Target, an S1E (streptogrisin A) subfamily peptidase from an unclassified Streptomyces, possibly a single domain: MTGGRCVGVVGGQGKDGAPLEIRDCSGAAAQKWTFAPDGTVRAMGLCMDAAGARTSNGTTVQLANCNGGPAQRFDLNIRHDLVSGLADKCVDVRDNQSGNGGRLQLWTCAGTPNQKWSSG

Starting binder, a 120-residue nanobody: EVQLAESGGGLVEPGGSLRLSCAASGRFSSISTMGWGRQAPGKQRELVATIASDGTAEYVDSVKGRFTISRDNAKNTVYLQMNSLKPEDTAVYYCNAVARDLNGYRIRSWGQGTQVTVSS

The two are predicted to dock like this:
Amino acid sequence: MTGGRCVGVVGGQGKDGAPLEIRDCSGAAAQKWTFAPDGTVRAMGLCMDAAGARTSNGTTVQLANCNGGPAQRFDLNIRHDLVSGLADKCVDVRDNQSGNGGRLQLWTCAGTPNQKWSSG
Amino acid sequence: EVQLAESGGGLVEPGGSLRLSCAASGRFSSISTMGWGRQAPGKQRELVATIASDGTAEYVDSVKGRFTISRDNAKNTVYLQMNSLKPEDTAVYYCNAVARDLNGYRIRSWGQGTQVTVSS
Repeated sequence: MTGGRCVGVVGGQGKDGAPLEIRDCSGAAAQKWTFAPDGTVRAMGLCMDAAGARTSNGTTVQLANCNGGPAQRFDLNIRHDLVSGLADKCVDVRDNQSGNGGRLQLWTCAGTPNQKWSSG
Repeated sequence: EVQLAESGGGLVEPGGSLRLSCAASGRFSSISTMGWGRQAPGKQRELVATIASDGTAEYVDSVKGRFTISRDNAKNTVYLQMNSLKPEDTAVYYCNAVARDLNGYRIRSWGQGTQVTVSS
């Protein structure tokens, strides 16, 4: 979570390709994430994913069928950055939006509050 | 693949000390960060301390001043000196290393864990 809000699946449904957002924490299944030892970040039986396995700034971070690939490899470090193993970029709230509905993307790691995450 | 072998866990009284060791081996192009995480019953695994190849160490607040991380780059080995242990430190402790695989993708790998129990 970041800024007191939780990462959730847009639309609340565990679908391949569903975009991710920040939203007030509700305890719903779409906001419950497991950081697995294999580097995947999972919700609703699916994996956090860099869309299209792209590495550029602005790449959508989505929910996708788990495939074991590097686009689904993320590392939450001791400084609270969530770093893509594919891109060496950070999971970032688009346009520094702090309100409900802010979408998640990959962006160059800058240490800004919209790039800081916790598992709990 | 990086293989990690932990040792040094055990049962200790509050206020006691333990020293954990972990050696990395296997196939990788480089290891940048080594560290320790822990998982208490019913909780997610959390990073506790990390150390960069240049020796820069970082700690979570709950262990600062009590735990010291060090590494031997020639042996690809990381150590955790745990002093002033508290019952709250009871957990399985996992060694980890951030490496680039032979394709250049960043991955954090984890060992099998060693139990540390601090009982009063």

Residues were numbered sequentially along each chain, without antibody numbering. The nanobody's CDR3 lay against target Pro70, Arg73, Asp75, Val83, Gly85, Leu86 and Asp88, while its CDR2 and framework met target Asn77, Ile78 and Arg79. All structures and binding effects came from computational prediction, and none was measured. Each variant carried replacements in the template, the best binder so far.

## Variant 1: S32L+T33R

Neither Ser32 nor Thr33, both in CDR1, touched the target steadily. With S32L+T33R applied, predicted binding stayed about flat. Leu32 found no partner, and Arg33 sat near the like charge of target Arg79. The starting design remained the template.

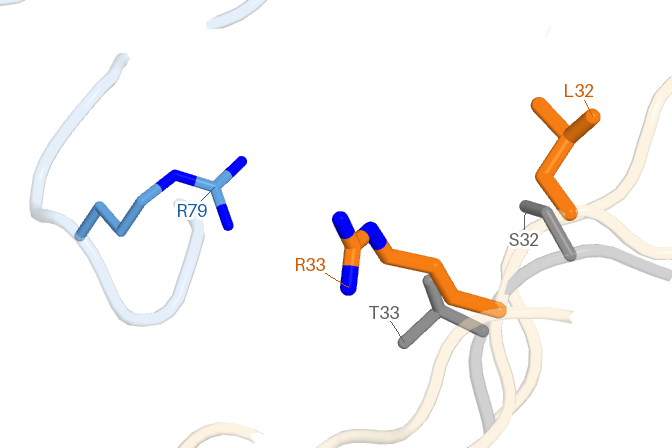
S32L+T33R near target Arg79, with old side chains gray, new ones orange and target residues blue. Throughout, dashed lines are the polar contacts of just the one model drawn; the text counts only contacts that most of the models share.

## Variant 2: R106W+I107E

In CDR3, Arg106 lay against target Val83 and Gly85, sharing a backbone hydrogen bond with the latter, and Ile107 touched target Arg73. In the R106W+I107E variant, predicted recognition was far poorer. No reliable pose emerged; a bulky ring and an added acid may have disturbed the loop's fit.

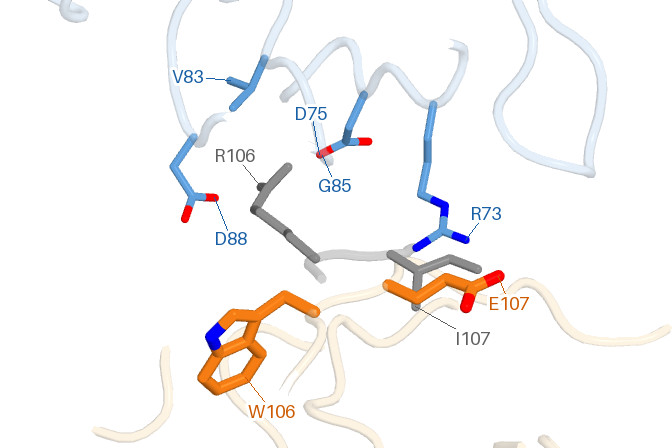
R106W+I107E overlaid on the template's pose, with target Arg73, Asp75, Val83, Gly85 and Asp88.

## Variant 3: T50E+Y105H+R108K

Thr50 in CDR2 touched target Ile78. In CDR3, Tyr105 covered target Pro70 and Leu86, and Arg108 formed a salt bridge with target Asp75. The predicted outcome was a large loss of binding. The complex could not be placed confidently, though a charge beside hydrophobic Ile78 was one plausible cost.

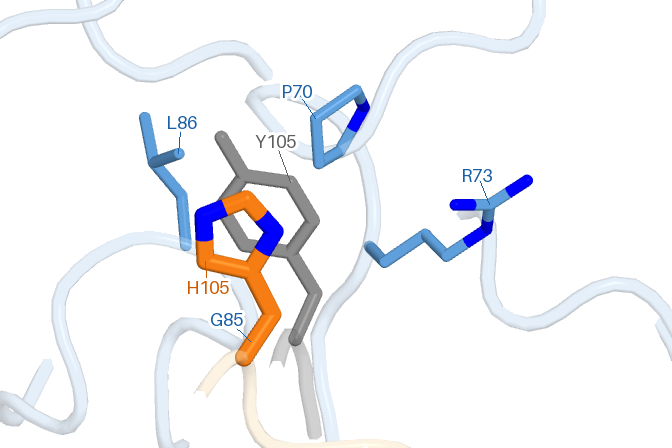
Y105H with target Pro70, Arg73, Gly85 and Leu86.

## Variant 4: E58D+D101R+Y105D

Glu58 in CDR2 touched target Ile78 and paired with target Arg79. Asp101 in CDR3 paired with target Arg73, and Tyr105 covered target Pro70 and Leu86. The set was a predicted downgrade. Asp58 kept its contacts and Asp105 bridged to Arg73, but Arg101 now faced that same positive charge. Repulsion, with lost packing on target Leu86 and Val83, probably outweighed the new bridge.

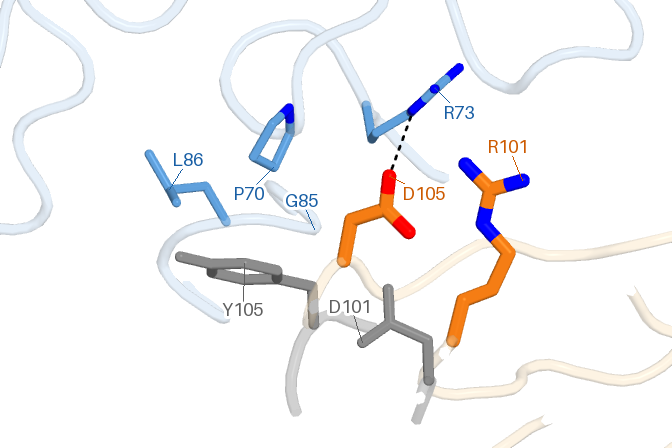
D101R and Y105D with target Pro70, Arg73, Gly85 and Leu86.

## Variant 5: D101E+R108Y

Asp101 and Arg108 formed salt bridges with target Arg73 and Asp75, respectively. When both were replaced, predicted binding fell sharply. No dependable pose was found. Tyrosine could not supply a positive partner for Asp75, although the longer acid at 101 may also have mattered.

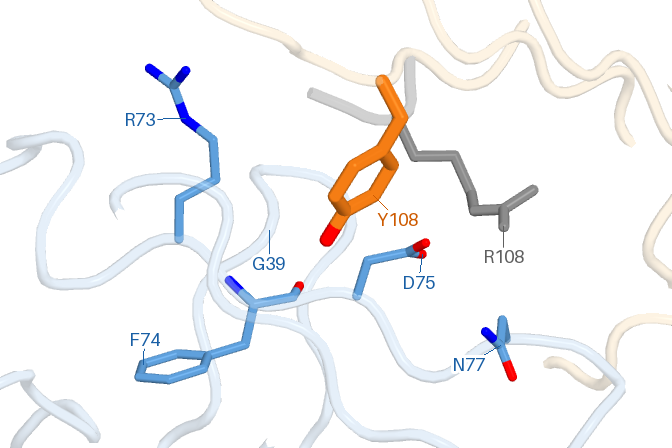
R108Y overlaid on the template's pose, near target Arg73, Phe74 and Asp75.

## Variant 6: S29N+T33R+A52P+R108S

Ser29 and Thr33 in CDR1 and Ala52 in CDR2 had no steady contacts, while Arg108 paired with target Asp75. In this variant, modelled recognition was better, and it became the template.

Arg33 took over the Asp75 salt bridge, and Ser108 still touched that acid. Asn29 and Pro52 made no lasting contact, and binder Glu58 lost some packing on target Arg79. Since Arg33 had not reached Asp75 in variant 1, shortening residue 108 may have made room for it.

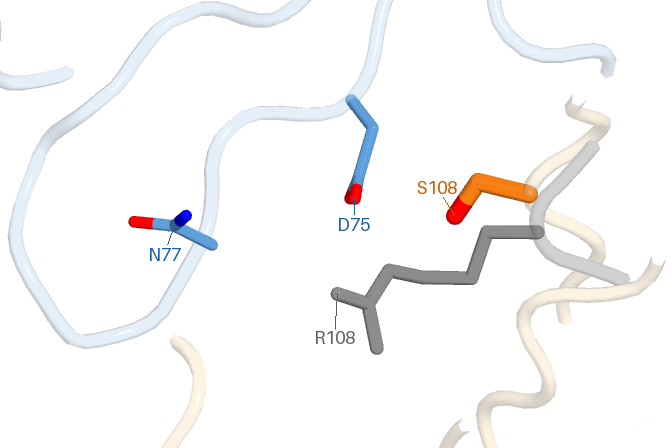
R108S with target Asp75 and Asn77.

## Variant 7: V98H+R100Y+Y105W

In CDR3, Val98 grazed target Asp75, Arg100 paired with target Asp88, and Tyr105 covered target Pro70 and Leu86. The computed outcome was a severe loss of binding. The pose became uncertain, perhaps because the Asp88 bridge was removed or the new rings crowded the loop.

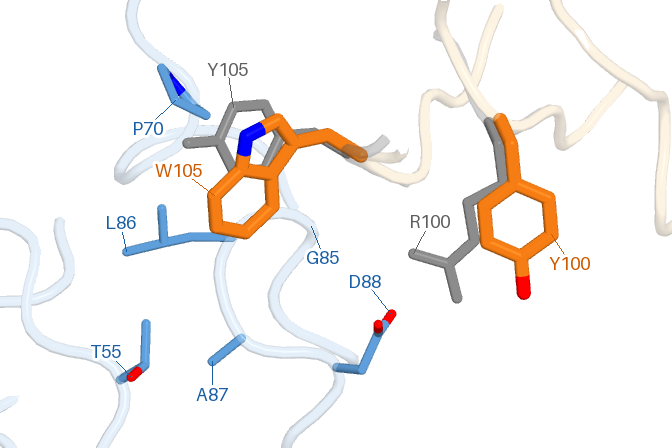
R100Y and Y105W overlaid on the template's pose, near target Pro70, Leu86 and Asp88.

## Variant 8: V98P+R106S

Val98 grazed target Asp75, and Arg106 now bridged to that acid besides contacting target Val83 and Gly85. The pair was a major downgrade to predicted binding. No convincing complex formed. Serine lacked arginine's reach and charge, and proline may have distorted the base of CDR3.

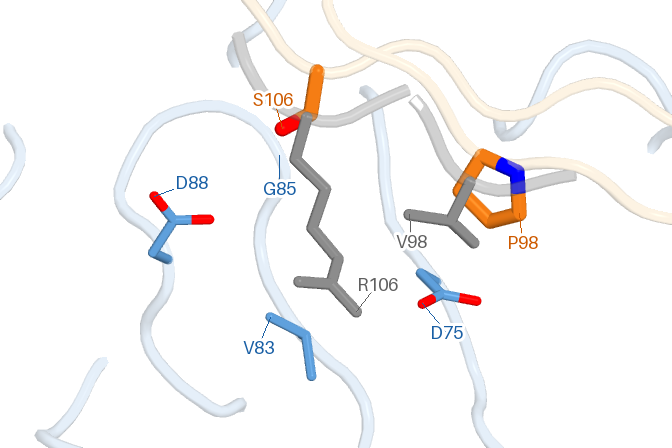
V98P+R106S overlaid on the template's pose, with target Asp75, Val83, Gly85 and Asp88.

## Variant 9: S32L+A99S

Neither Ser32 in CDR1 nor Ala99 in CDR3 had a steady target partner. With S32L+A99S applied, predicted binding went up, and this became the template. Neither new residue gained a partner, so contacts did not explain the improvement.

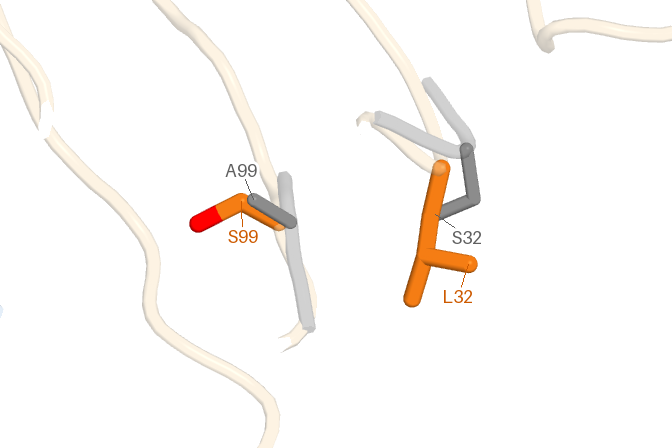
S32L+A99S, with no target residue close enough to draw.

## Variant 10: E58V+R100K

Glu58 touched target Ile78 and paired with target Arg79, while Arg100 paired with target Asp88. In the E58V+R100K variant, computed recognition was much poorer. Val58 kept the packing but lost the salt bridge, a likely cost. Lys100 still reached Asp88, and framework Gln44 lost a hydrogen bond to the backbone of target Trp33.

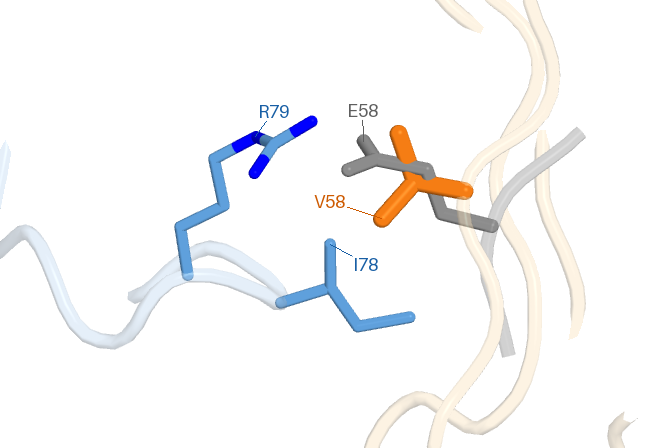
E58V with target Ile78 and Arg79.

## Variant 11: E58D+I107T+S108A

Glu58 engaged target Ile78 and Arg79, Ile107 lay against target Arg73, and Ser108 touched target Asp75. The predicted outcome was a steep loss of binding.

Asp58 kept its salt bridge but no longer packed against Arg79, and Ala108 only brushed Asp75. Thr107 and binder Asp101 made polar contacts with Arg73, while binder Arg106 lost a bridge to target Asp88 and binder Gln44 its hydrogen bond. The new polar contacts apparently did not repay these losses.

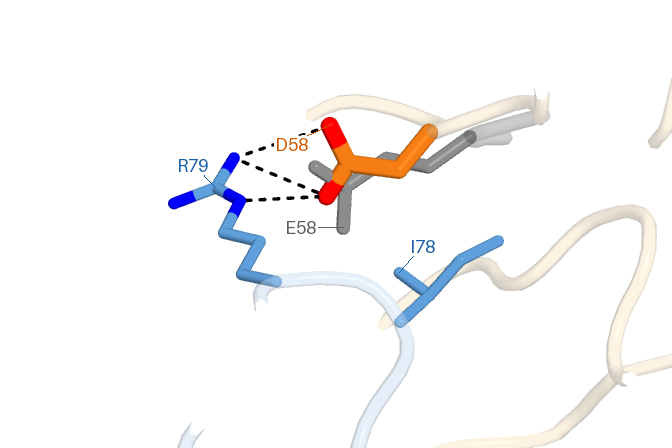
E58D with target Ile78 and Arg79.

## Variant 12: T50S+Y59L+Y105T

In CDR2, Thr50 touched target Ile78 and Tyr59 grazed it; Tyr105 covered target Pro70 and Leu86. The set was a predicted upgrade and became the template.

Ser50 and Leu59 preserved their contacts, while Thr105 met Pro70 and target Gly85. Binder Gln44 lost its hydrogen bond, but binder Arg33, Arg45 and Val98 gained contacts with target Asn77, Ser119 and Asp75, respectively. Smaller side chains may have let the nanobody settle closer.

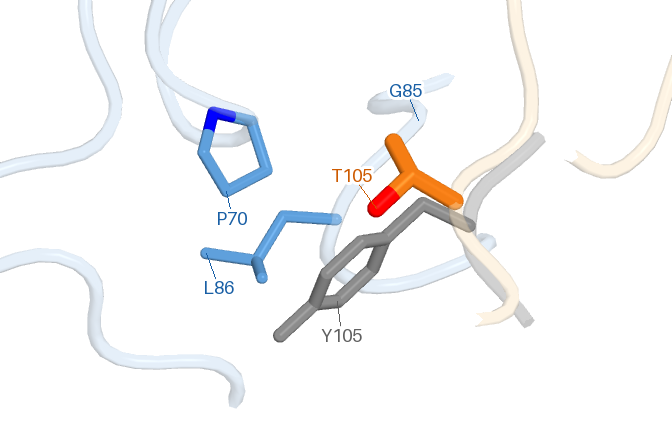
Y105T with target Pro70, Gly85 and Leu86.

## Variant 13: R33P+E58V+T105V+S109T

Arg33 and Glu58 bridged to target Asp75 and Arg79, respectively. Thr105 touched target Pro70 and Gly85, and Ser109 in CDR3 skimmed target Pro37. With all four replaced, expected binding dropped heavily. The pose was unresolved, plausibly because two salt bridges were removed together.

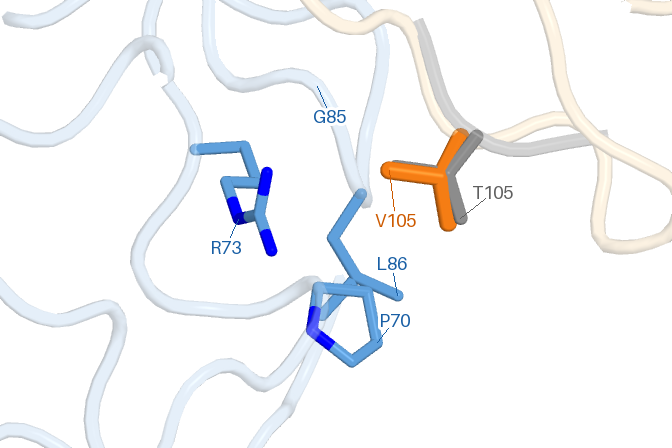
T105V overlaid on the template's pose, near target Pro70, Gly85 and Leu86.

## Variant 14: R33T+L59Y+T105Y+S108R

These replacements restored four starting residues. Arg33 engaged target Asp75 and Asn77, Leu59 grazed target Ile78, and Thr105 met target Pro70 and Gly85. Ser108 touched Asp75 and shared a backbone hydrogen bond with target Gly39. In this variant, predicted recognition was far weaker.

Thr33 lost contact, Arg108 reclaimed Asp75, Tyr105 returned to target Leu86, and binder Asp101 paired with target Arg73. The Gly39 bond vanished, as did framework contacts with target Phe35 and Ser119, suggesting that the bulkier CDR3 held that edge away.

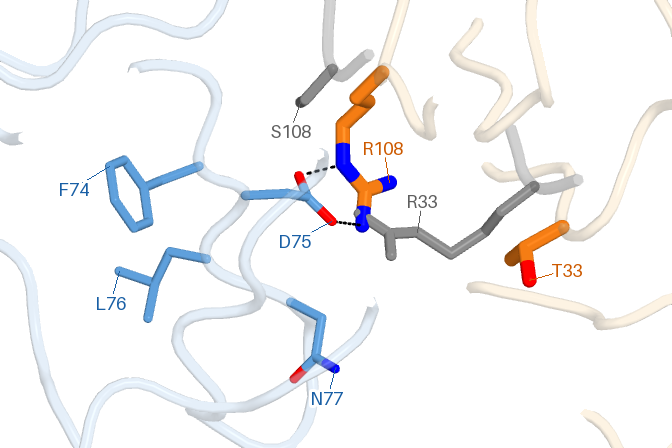
R33T and S108R with target Phe74, Asp75, Leu76 and Asn77.

## Variant 15: R33Q+R100K+S108N

Arg33 and Arg100 paired with target Asp75 and Asp88, respectively, and Ser108 contacted target Gly39 and Asp75. The modelled outcome was a large loss of binding. No trustworthy pose remained. Neutral glutamine could not keep the Asp75 bridge, and asparagine may have crowded that spot.

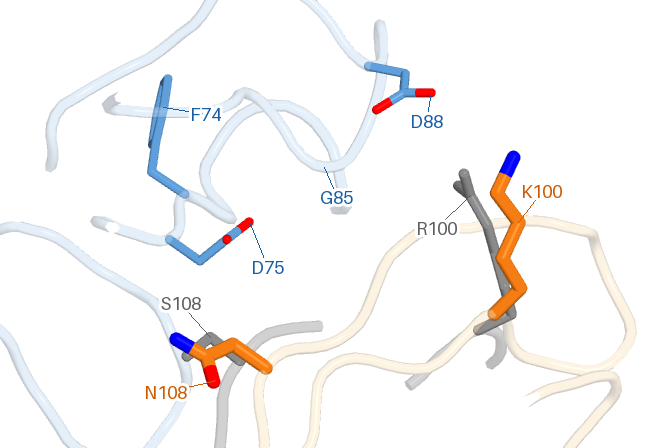
R100K and S108N with target Phe74, Asp75, Gly85 and Asp88.

## Variant 16: E58I+L59E+T105V

Glu58 paired with target Arg79, Leu59 grazed target Ile78, and Thr105 touched target Pro70 and Gly85. The set was a downgrade to predicted binding. Ile58 and Val105 kept their packing, but Glu59 found no partner. Losing the Arg79 bridge probably hurt, as did losing hydrogen bonds from binder Arg45 and Ser108.

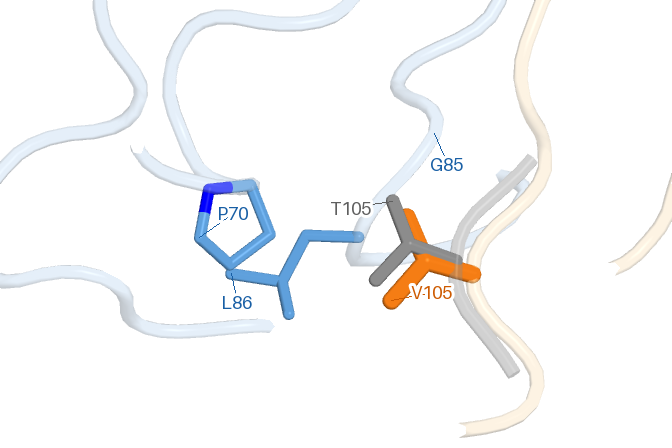
T105V with target Pro70, Gly85 and Leu86.

## The final design and the target's preferences

Variant 12 was best overall, with a confidently modelled interface and far better predicted binding than the start. It carried S29N+S32L+T33R+T50S+A52P+Y59L+A99S+Y105T+R108S.

Final sequence: EVQLAESGGGLVEPGGSLRLSCAASGRFNSILRMGWGRQAPGKQRELVASIPSDGTAELVDSVKGRFTISRDNAKNTVYLQMNSLKPEDTAVYYCNAVSRDLNGTRISSWGQGTQVTVSS

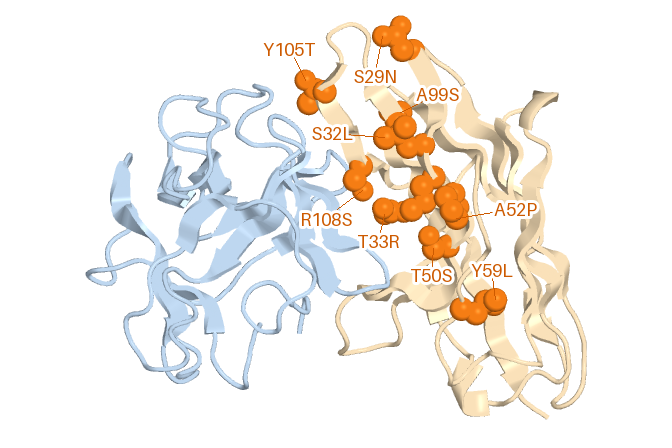
The final complex, with the target pale blue, the binder pale orange and changed side chains as orange spheres.

Because replacements always came in groups, preferences at single positions remained inferences. The predictions favored binder arginines at 33, 100 and 106 facing target Asp75 and Asp88, and glutamate at 58 facing target Arg79. They retained hydrophobic packing from binder Leu47 and Val60 on target Ile78, Val98 on target Asp75, and Ile107 on target Arg73.

Small hydroxyl-bearing residues were favored at binder positions 50, 105 and 108, alongside hydrogen bonds from binder Arg45, Arg106, Ser108 and Trp110 to the target backbone. The predictions argued against removing the final salt bridges, adding bulk to CDR3, or placing positive charge beside target Arg73. Even the charge-preserving E58D and R100K appeared only in variants predicted to bind worse.